# Recognizing a helix and strand on an anti-anti-sigma factor

A surface that mixes hydrocarbon with charge sets a binder two tasks: covering the nonpolar side chains, and leaving the charged ones with either water or a suitable partner. The Actinoplanes anti-anti-sigma factor posed this problem to a 66-residue helical minibinder, at a site formed by a helix, a strand and nearby loops. All structures and outcomes here were computed, with each design assessed at its predicted interface, and none was measured.

Target sequence: MASPSSPRTDSGGPARPASAAVRLRPLEITVLRHPLGVRLRGEVDLATVPRLEPVLELLLDAPGDVVVDLGGVTFLDVGGGRALARTALLLRPTGRQVHLRAASPFVCRVLFLLGWADLFVLPEPA

Starting binder: MRRAIERELAEMVRLAERFPGDPFIERILARAERRSRYSSGSDEEIEELARFLARAHRILRQYAAQ

This is the structural model for those sequences.
């Protein structure tokens, strides 16, 4: 059974067995200091959201707006969009906003299709 | 398990002392202290607290390194 492929430089093979595959973590989460926020790299979906939501919860505890840098996000599904939307909704009663940074056209389209784009401060078009 | 929780909280406190006035660090520490104070002590709640503290401590170390 061949190992699943990974785009990382040291991956051993092209594919991971479907029945027992344990993948390396496909989402990297970095908390940013100035300004406060998170940078996400990889896939934000049902499988990775459980690792993201506790970090977003910590950001709720601090004052001020929150940045979410999506420049490294290669995939976003309804679970990922919901986690971000929930954060924005929880911040809104205190006048705090979530600013999306570097979202790809794909990510923006997903948020619009889900009906949540208006919850965020979106990057200005060039 | 309880001793590991207390050790991790103490390390977070020492880290916070290096950055007085940082509102993110202050609030994370306050939350960690509050959750530690009000845990019911069930095995499940202690495990959840330990997971929270490990995550918070890792975040603070990365945050402080910036």
């Amino acid at each position: 059974m061949a190992s699943p492929s990974s785009p990382r430089t040291d991956s051993g093979g092209p594919a991971r067995p479907a029945s027992a595959a344990v993948r390396l973590r496909p989402l990297e989460i970095t908390v940013l200091r100035h300004p406060l926020g998170v940078r996400l790299r990889g896939e934000v979906d049902l499988a990775t959201v459980p690792r993201l939501e506790p970090v977003l919860e910590l950001l709720l505890d601090a004052p001020g707006d929150v940045v979410v840098d999506l420049g490294g996000v290669t995939f976003l599904d309804v679970g990922g969009g919901r986690a971000l939307a929930r954060t924005a909704l929880l911040l809104r009663p205190t006048g705090r906003q979530v600013h999306l940074r570097a979202a790809s056209p794909f990510v923006c389209r997903v948020l619009f299709l889900l009906g949540w784009a208006d919850l965020f401060v979106l990057p200005e078009p060039a | 398990m309880r001793r590991a929780i207390e050790r991790e909280l103490a390390e977070m406190v020492r880290l916070a002392e290096r950055f007085p006035g940082d509102p993110f660090i202050e609030r994370i520490l306050a939350r960690a202290e509050r959750r530690s104070r009000y845990s019911s002590g069930s095995d499940e709640e202690i495990e959840e607290l330990a997971r929270f503290l490990a995550r918070a401590h890792r975040i603070l170390r990365q945050y402080a390194a910036q």

The target presented nonpolar V31, L36, V55, L58 and L59 alongside acidic E57 and D61 and basic R33. The binder met them mainly with its second and third helices. Each variant was made from the current lead, the best design up to that point, and compared with it. Mutations always refer to the binder.

## The rim at D61 and P54

Given R27->Q + R35->K, both in the second helix, predicted binding rose, and this variant became the current lead. Binder R27 had hydrogen-bonded to the backbone of target D61 and lain against D61, A62 and P63, whereas the shorter, neutral glutamine only rested on D61. Position 35 made no lasting contact with either side chain. The contacts did not explain the gain, and neither mutation could be credited alone.

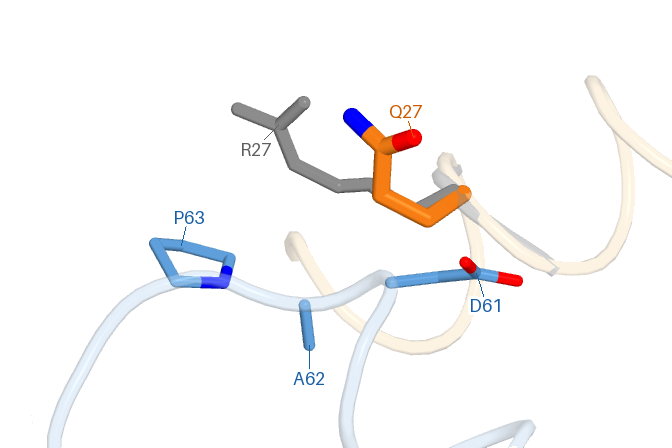
R27->Q beside target D61, A62 and P63, with the old side chain in gray, the new one in orange and target residues in blue. Only one of the repeated predictions is pictured each time, with dashes for its possible hydrogen bonds; the text follows the consensus of the predictions, so the two can differ.

All told, the R55->T variant was predicted to bind more weakly. In the third helix, the arginine had leaned on the ring of target P54, while threonine only grazed V55. Binder R31 gained a salt bridge to target E57, which apparently did not make up for the lost packing.

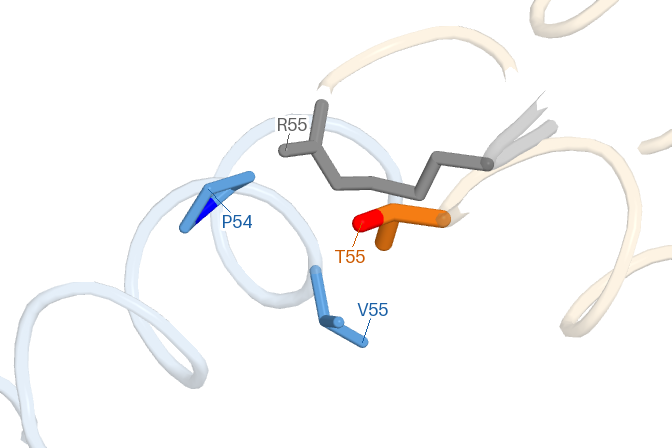
R55->T near target P54 and V55.

The R55->Y variant was also expected to bind less tightly than the current lead. Tyrosine offered a broad ring in place of the flexible chain that had touched target P54, but no reliable bound arrangement emerged. On this background, neither replacement matched arginine, which stayed.

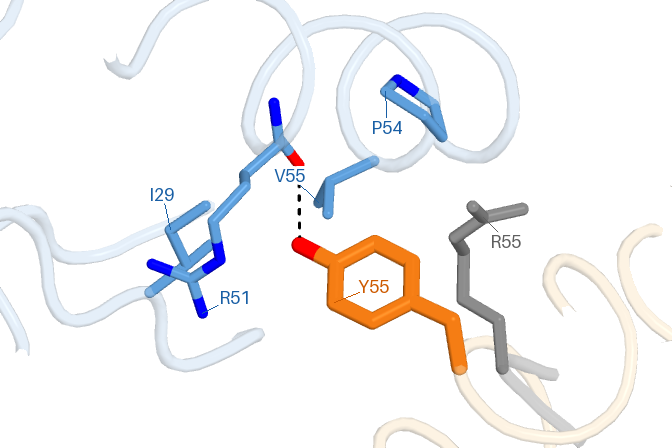
R55->Y with target I29, R51, P54 and V55.

## The nonpolar patch around V31 and L58

With F19->A + I59->H in place, the modelled engagement of the target was worse. Binder F19, in a loop, had lain against target R33, and I59, in the third helix, had covered V31 and V55. The variant's placement was uncertain. Bringing a polar imidazole up to two valines was a plausible cost, though inseparable from the loss of the phenyl ring.

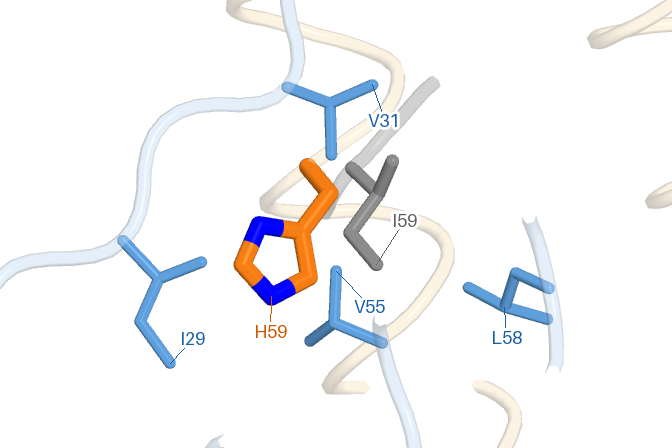
I59->H with target I29, V31, V55 and L58.

Predicted binding dropped steeply given Q27->Y + I28->A. These second-helix neighbours had touched target D61 and L58 respectively, and the variant could not be positioned with confidence. Alanine may have left the leucine poorly covered, or tyrosine may have crowded the rim.

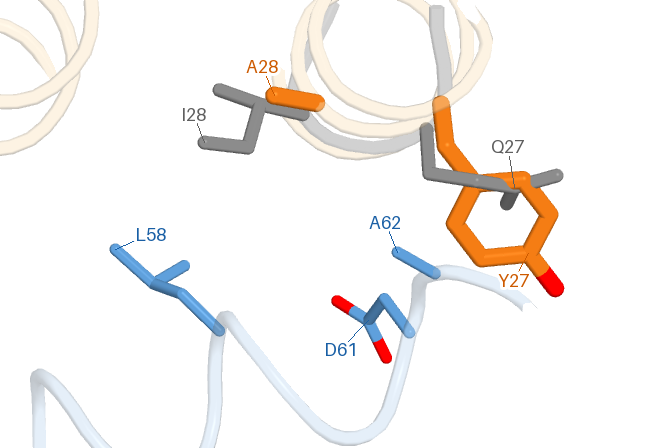
Q27->Y + I28->A laid onto the earlier design's pose, with target L58, D61 and A62.

The I28->V + R55->T + I59->V variant was predicted to bind far more strongly and became the current lead. Each side chain was smaller, yet both valines reached more of the target. Binder V28 kept L58 and added D61, V59 kept V31 and V55 and added L58, and T55 brushed P54, V55 and L58. Binder A56 now met L58 too, and Q62 rested on target V31 and hydrogen-bonded to its backbone.

Some contacts were given up: binder F24 left target V31, Y63 left L32, and Q66 lost its hydrogen bond to the R33 backbone. The pattern suggested that trimming these side chains let the helices settle more closely around L58. Since R55->T had been unfavorable alone, its effect either depended on its neighbours or was outweighed by theirs.

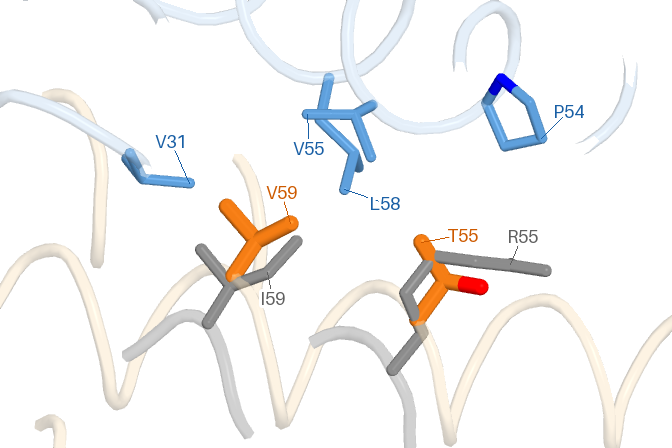
I59->V and R55->T with target V31, P54, V55 and L58.

The F24->N + Y63->R variant was expected to bind far less tightly than the current lead. Binder F24 had covered target L36, L58, L59 and A62, while Y63 had lain across V31, R33 and L36. No dependable model of the complex remained. Asparagine offers little to a cluster of leucines, and arginine would bring like charge near R33, so either could have contributed.

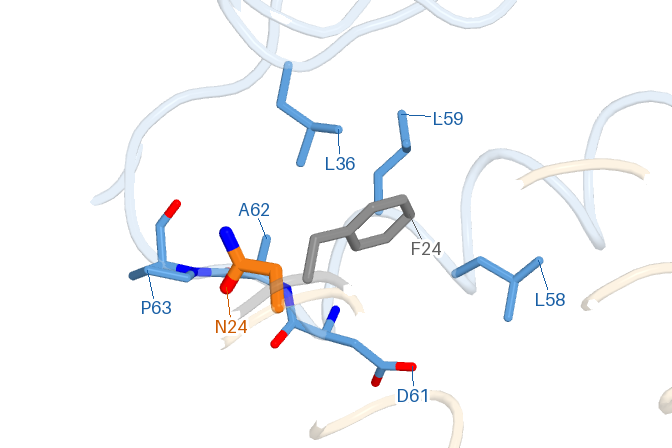
F24->N laid onto the earlier design's pose, with target L36, L58, L59, D61, A62 and P63.

With R31->D + A56->I, the target was engaged far worse in the prediction, and the binding geometry was unresolved. Binder R31 had formed salt bridges to target E57 and D61 and a hydrogen bond to the E57 backbone, so aspartate would replace attraction with repulsion. Isoleucine, meanwhile, may have been too bulky where A56 had fitted against L58.

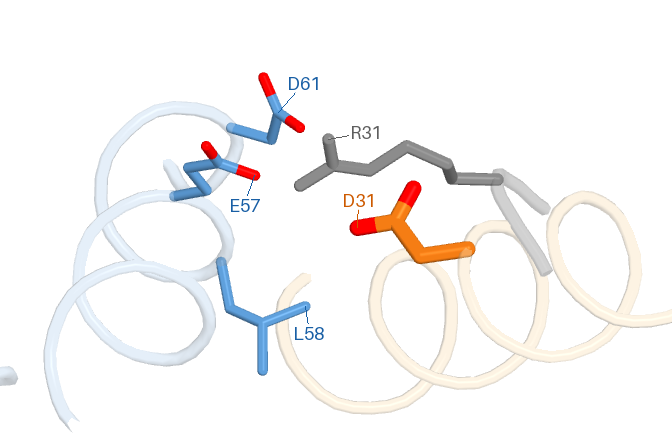
R31->D facing target E57, L58 and D61.

## The polar edge and its surroundings

Given Q27->N alone, predicted binding rose, and the variant became the current lead. Asparagine, one methylene shorter than glutamine, still rested on target D61 and also hydrogen-bonded to its backbone. Binder F24 gained contact with D61 as well. The shorter amide seemed to place its polar group at a better distance from the main chain.

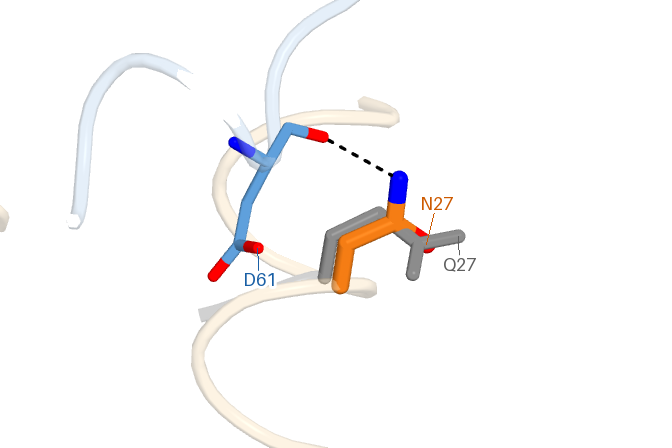
Q27->N beside target D61.

The R58->D variant was predicted to bind about as strongly as the current lead and was not carried forward. The third-helix arginine had only skimmed target V55, and aspartate made no persistent contact. Tolerance of a charge reversal suggested a position largely exposed to solvent.

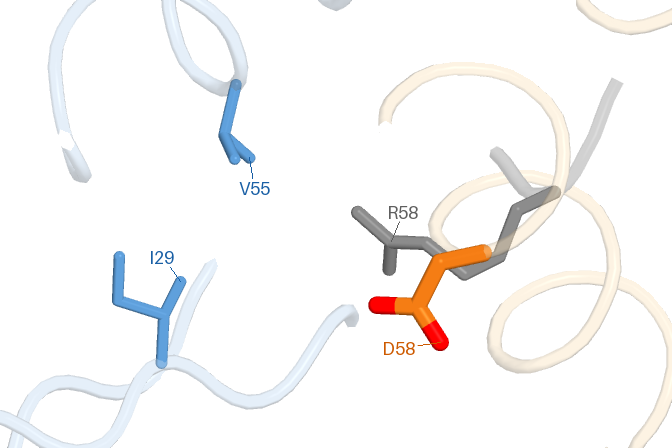
R58->D near target I29 and V55.

The N27->R + S36->I + I46->L variant was expected to bind less tightly. Arginine kept both the packing on target D61 and the hydrogen bond to its backbone, but binder V28 lost touch with D61. Binder positions 36 and 46 stayed off the interface. That hydrogen bond therefore did not ensure an equal result; side-chain length, or an indirect effect of the other mutations, may have mattered.

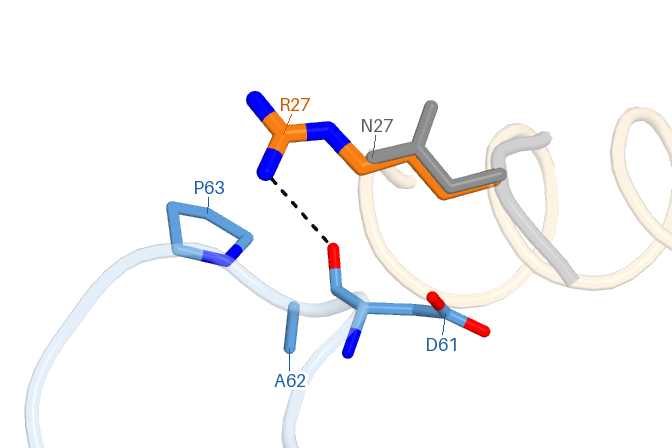
N27->R with target D61, A62 and P63.

With A32->L, the modelled engagement was worse. Neither side chain at this second-helix position touched the target steadily, yet a salt bridge between binder D22 and target R33 disappeared. The larger residue may have shifted the binder's own packing, although the contacts did not show how.

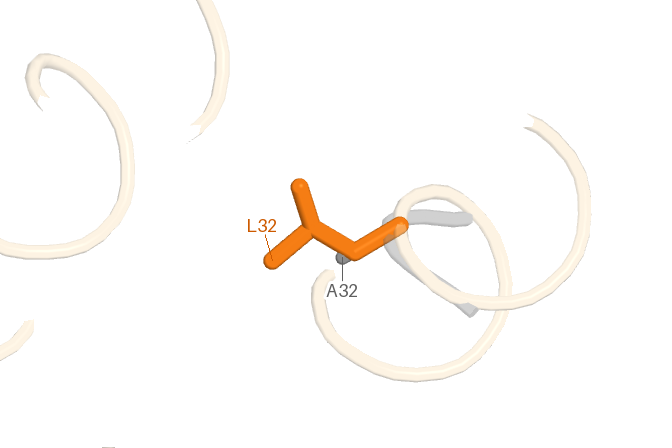
A32->L, with no target residue close enough to be drawn.

## The aromatic contacts near R33 and L36

Given F19->Y + F24->V + Y63->Q, predicted binding fell sharply, with no trustworthy placement on the target. Binder F19 had by then only a glancing contact with target R33. F24, however, had spanned L36, L58, L59, D61 and A62, and Y63 had covered R33 and L36. Losing those two rings was the likelier cause, as valine is nonpolar but lacks the reach of phenylalanine.

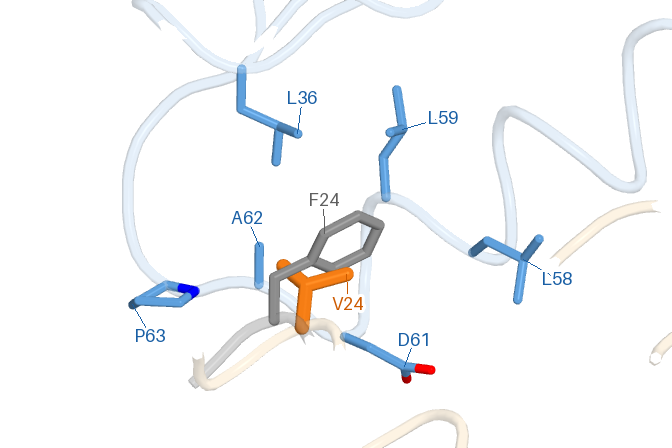
F24->V laid onto the earlier design's pose, with target L36, L58, L59, D61, A62 and P63.

All told, the P23->H + Y63->W variant was predicted to bind more weakly. Tryptophan still lay on target R33 and L36 and added a backbone hydrogen bond with R33, but histidine lost the proline's contact with target P63. Binder F24 also withdrew from L36 and L59, and V28 from D61. The new hydrogen bond apparently counted for less than this loosened packing.

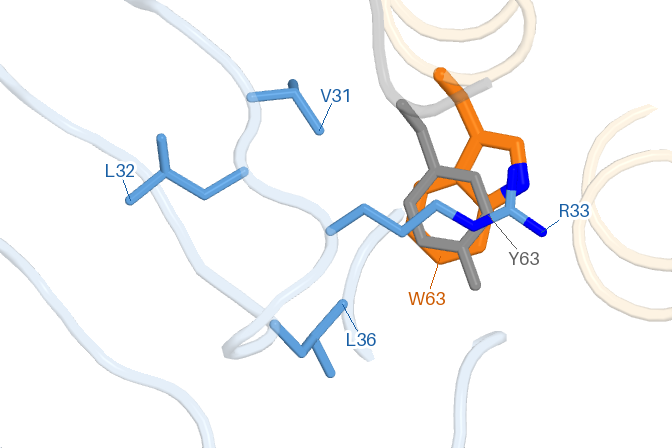
Y63->W with target V31, L32, R33 and L36.

## The helix faces against L58 and D61

The V28->Y + R58->I + V59->A variant was expected to bind far less tightly than the current lead, and its position on the target was uncertain. Binder V28 had fitted against target L58 and D61, and V59 against V31, V55 and L58. Tyrosine could have overfilled the first space while alanine underfilled the second. Binder R58, only lightly touching V55, seemed a less likely cause.

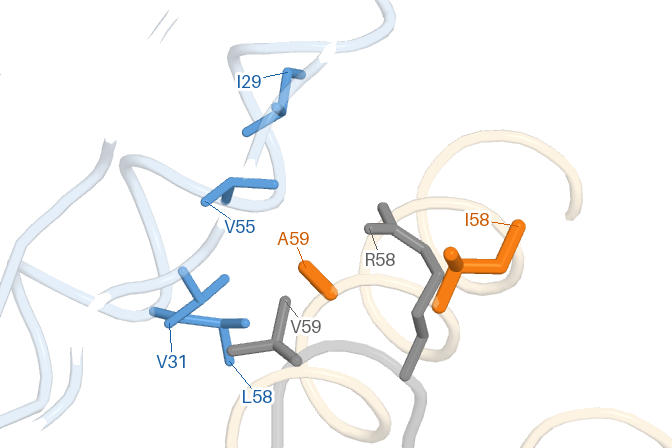
V59->A and R58->I with target I29, V31, V55 and L58.

With F24->A + V28->N + R31->G, predicted engagement was far worse, and no credible pose was found. The mutations removed the ring over the target's leucines, put an amide beside L58, and deleted the salt bridges to E57 and D61. Glycine could also have destabilized the second helix. These effects could not be separated.

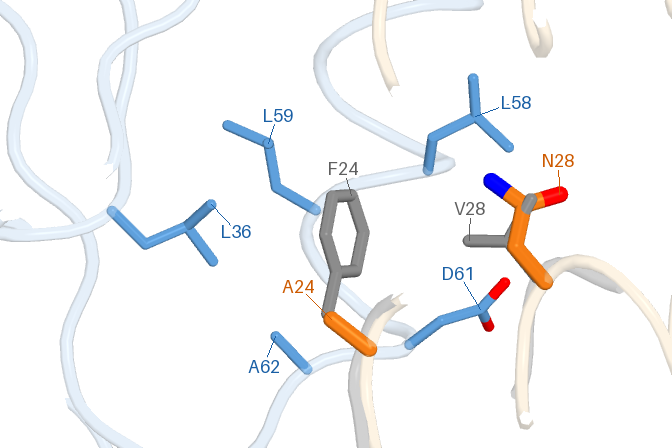
F24->A and V28->N laid onto the earlier design's pose, with target L36, L58, L59, D61 and A62.

Given N27->K + A56->Q, predicted binding dropped steeply, again without a well-defined complex. Lysine replaced the amide bonded to the target D61 backbone, and glutamine put a longer, polar chain where alanine had met L58. Any attraction between lysine and D61 was apparently insufficient, and crowding at position 56 would also have fitted the earlier isoleucine result.

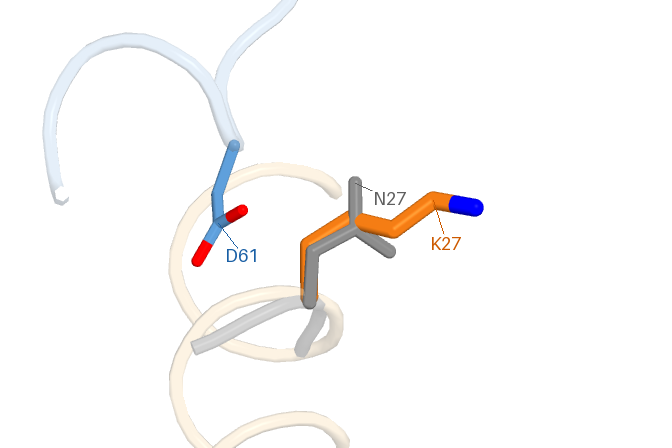
N27->K laid onto the earlier design's pose, beside target D61.

## The interface as a whole

The best design was the Q27->N variant, which differed from the start by R27->N + I28->V + R35->K + R55->T + I59->V. It was predicted to bind far more strongly than the starting binder, with a confidently modelled interface.

Final binder: MRRAIERELAEMVRLAERFPGDPFIENVLARAERKSRYSSGSDEEIEELARFLATAHRVLRQYAAQ

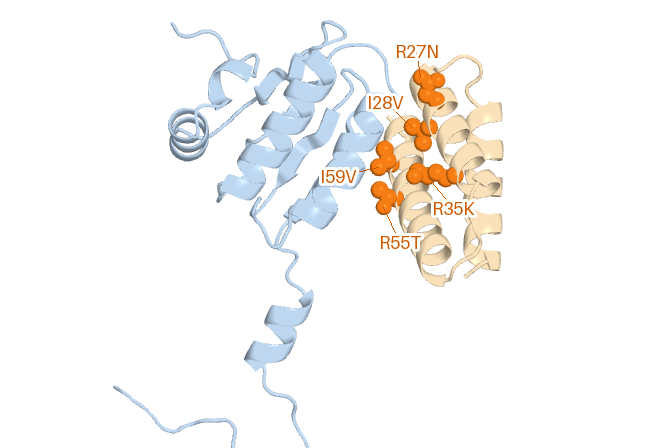
The final complex, with the target in pale blue, the binder in pale orange and side chains that differ from the start as orange spheres.

The predictions favored a close nonpolar fit around target L58, supplied by the binder's aromatic F24 and F52 and its compact V28, A56 and V59. Binder P23 met target P63, and Y63 covered R33 and L36. At the edges, they favored a short amide at binder position 27 for the D61 backbone and a positive R31 for E57 and D61. Binder Q62 bonded to the V31 backbone, and D22 paired with R33.

The predictions disfavored variants that removed the ring at binder position 24, enlarged 56, reversed the charge at 31, or replaced the aliphatic residues at 28 and 59 with polar, aromatic or very small ones. Most of those mutations came in groups, so their individual costs remained inferences. Leucine at 32 was unfavorable even without touching the target, while position 58 tolerated either charge.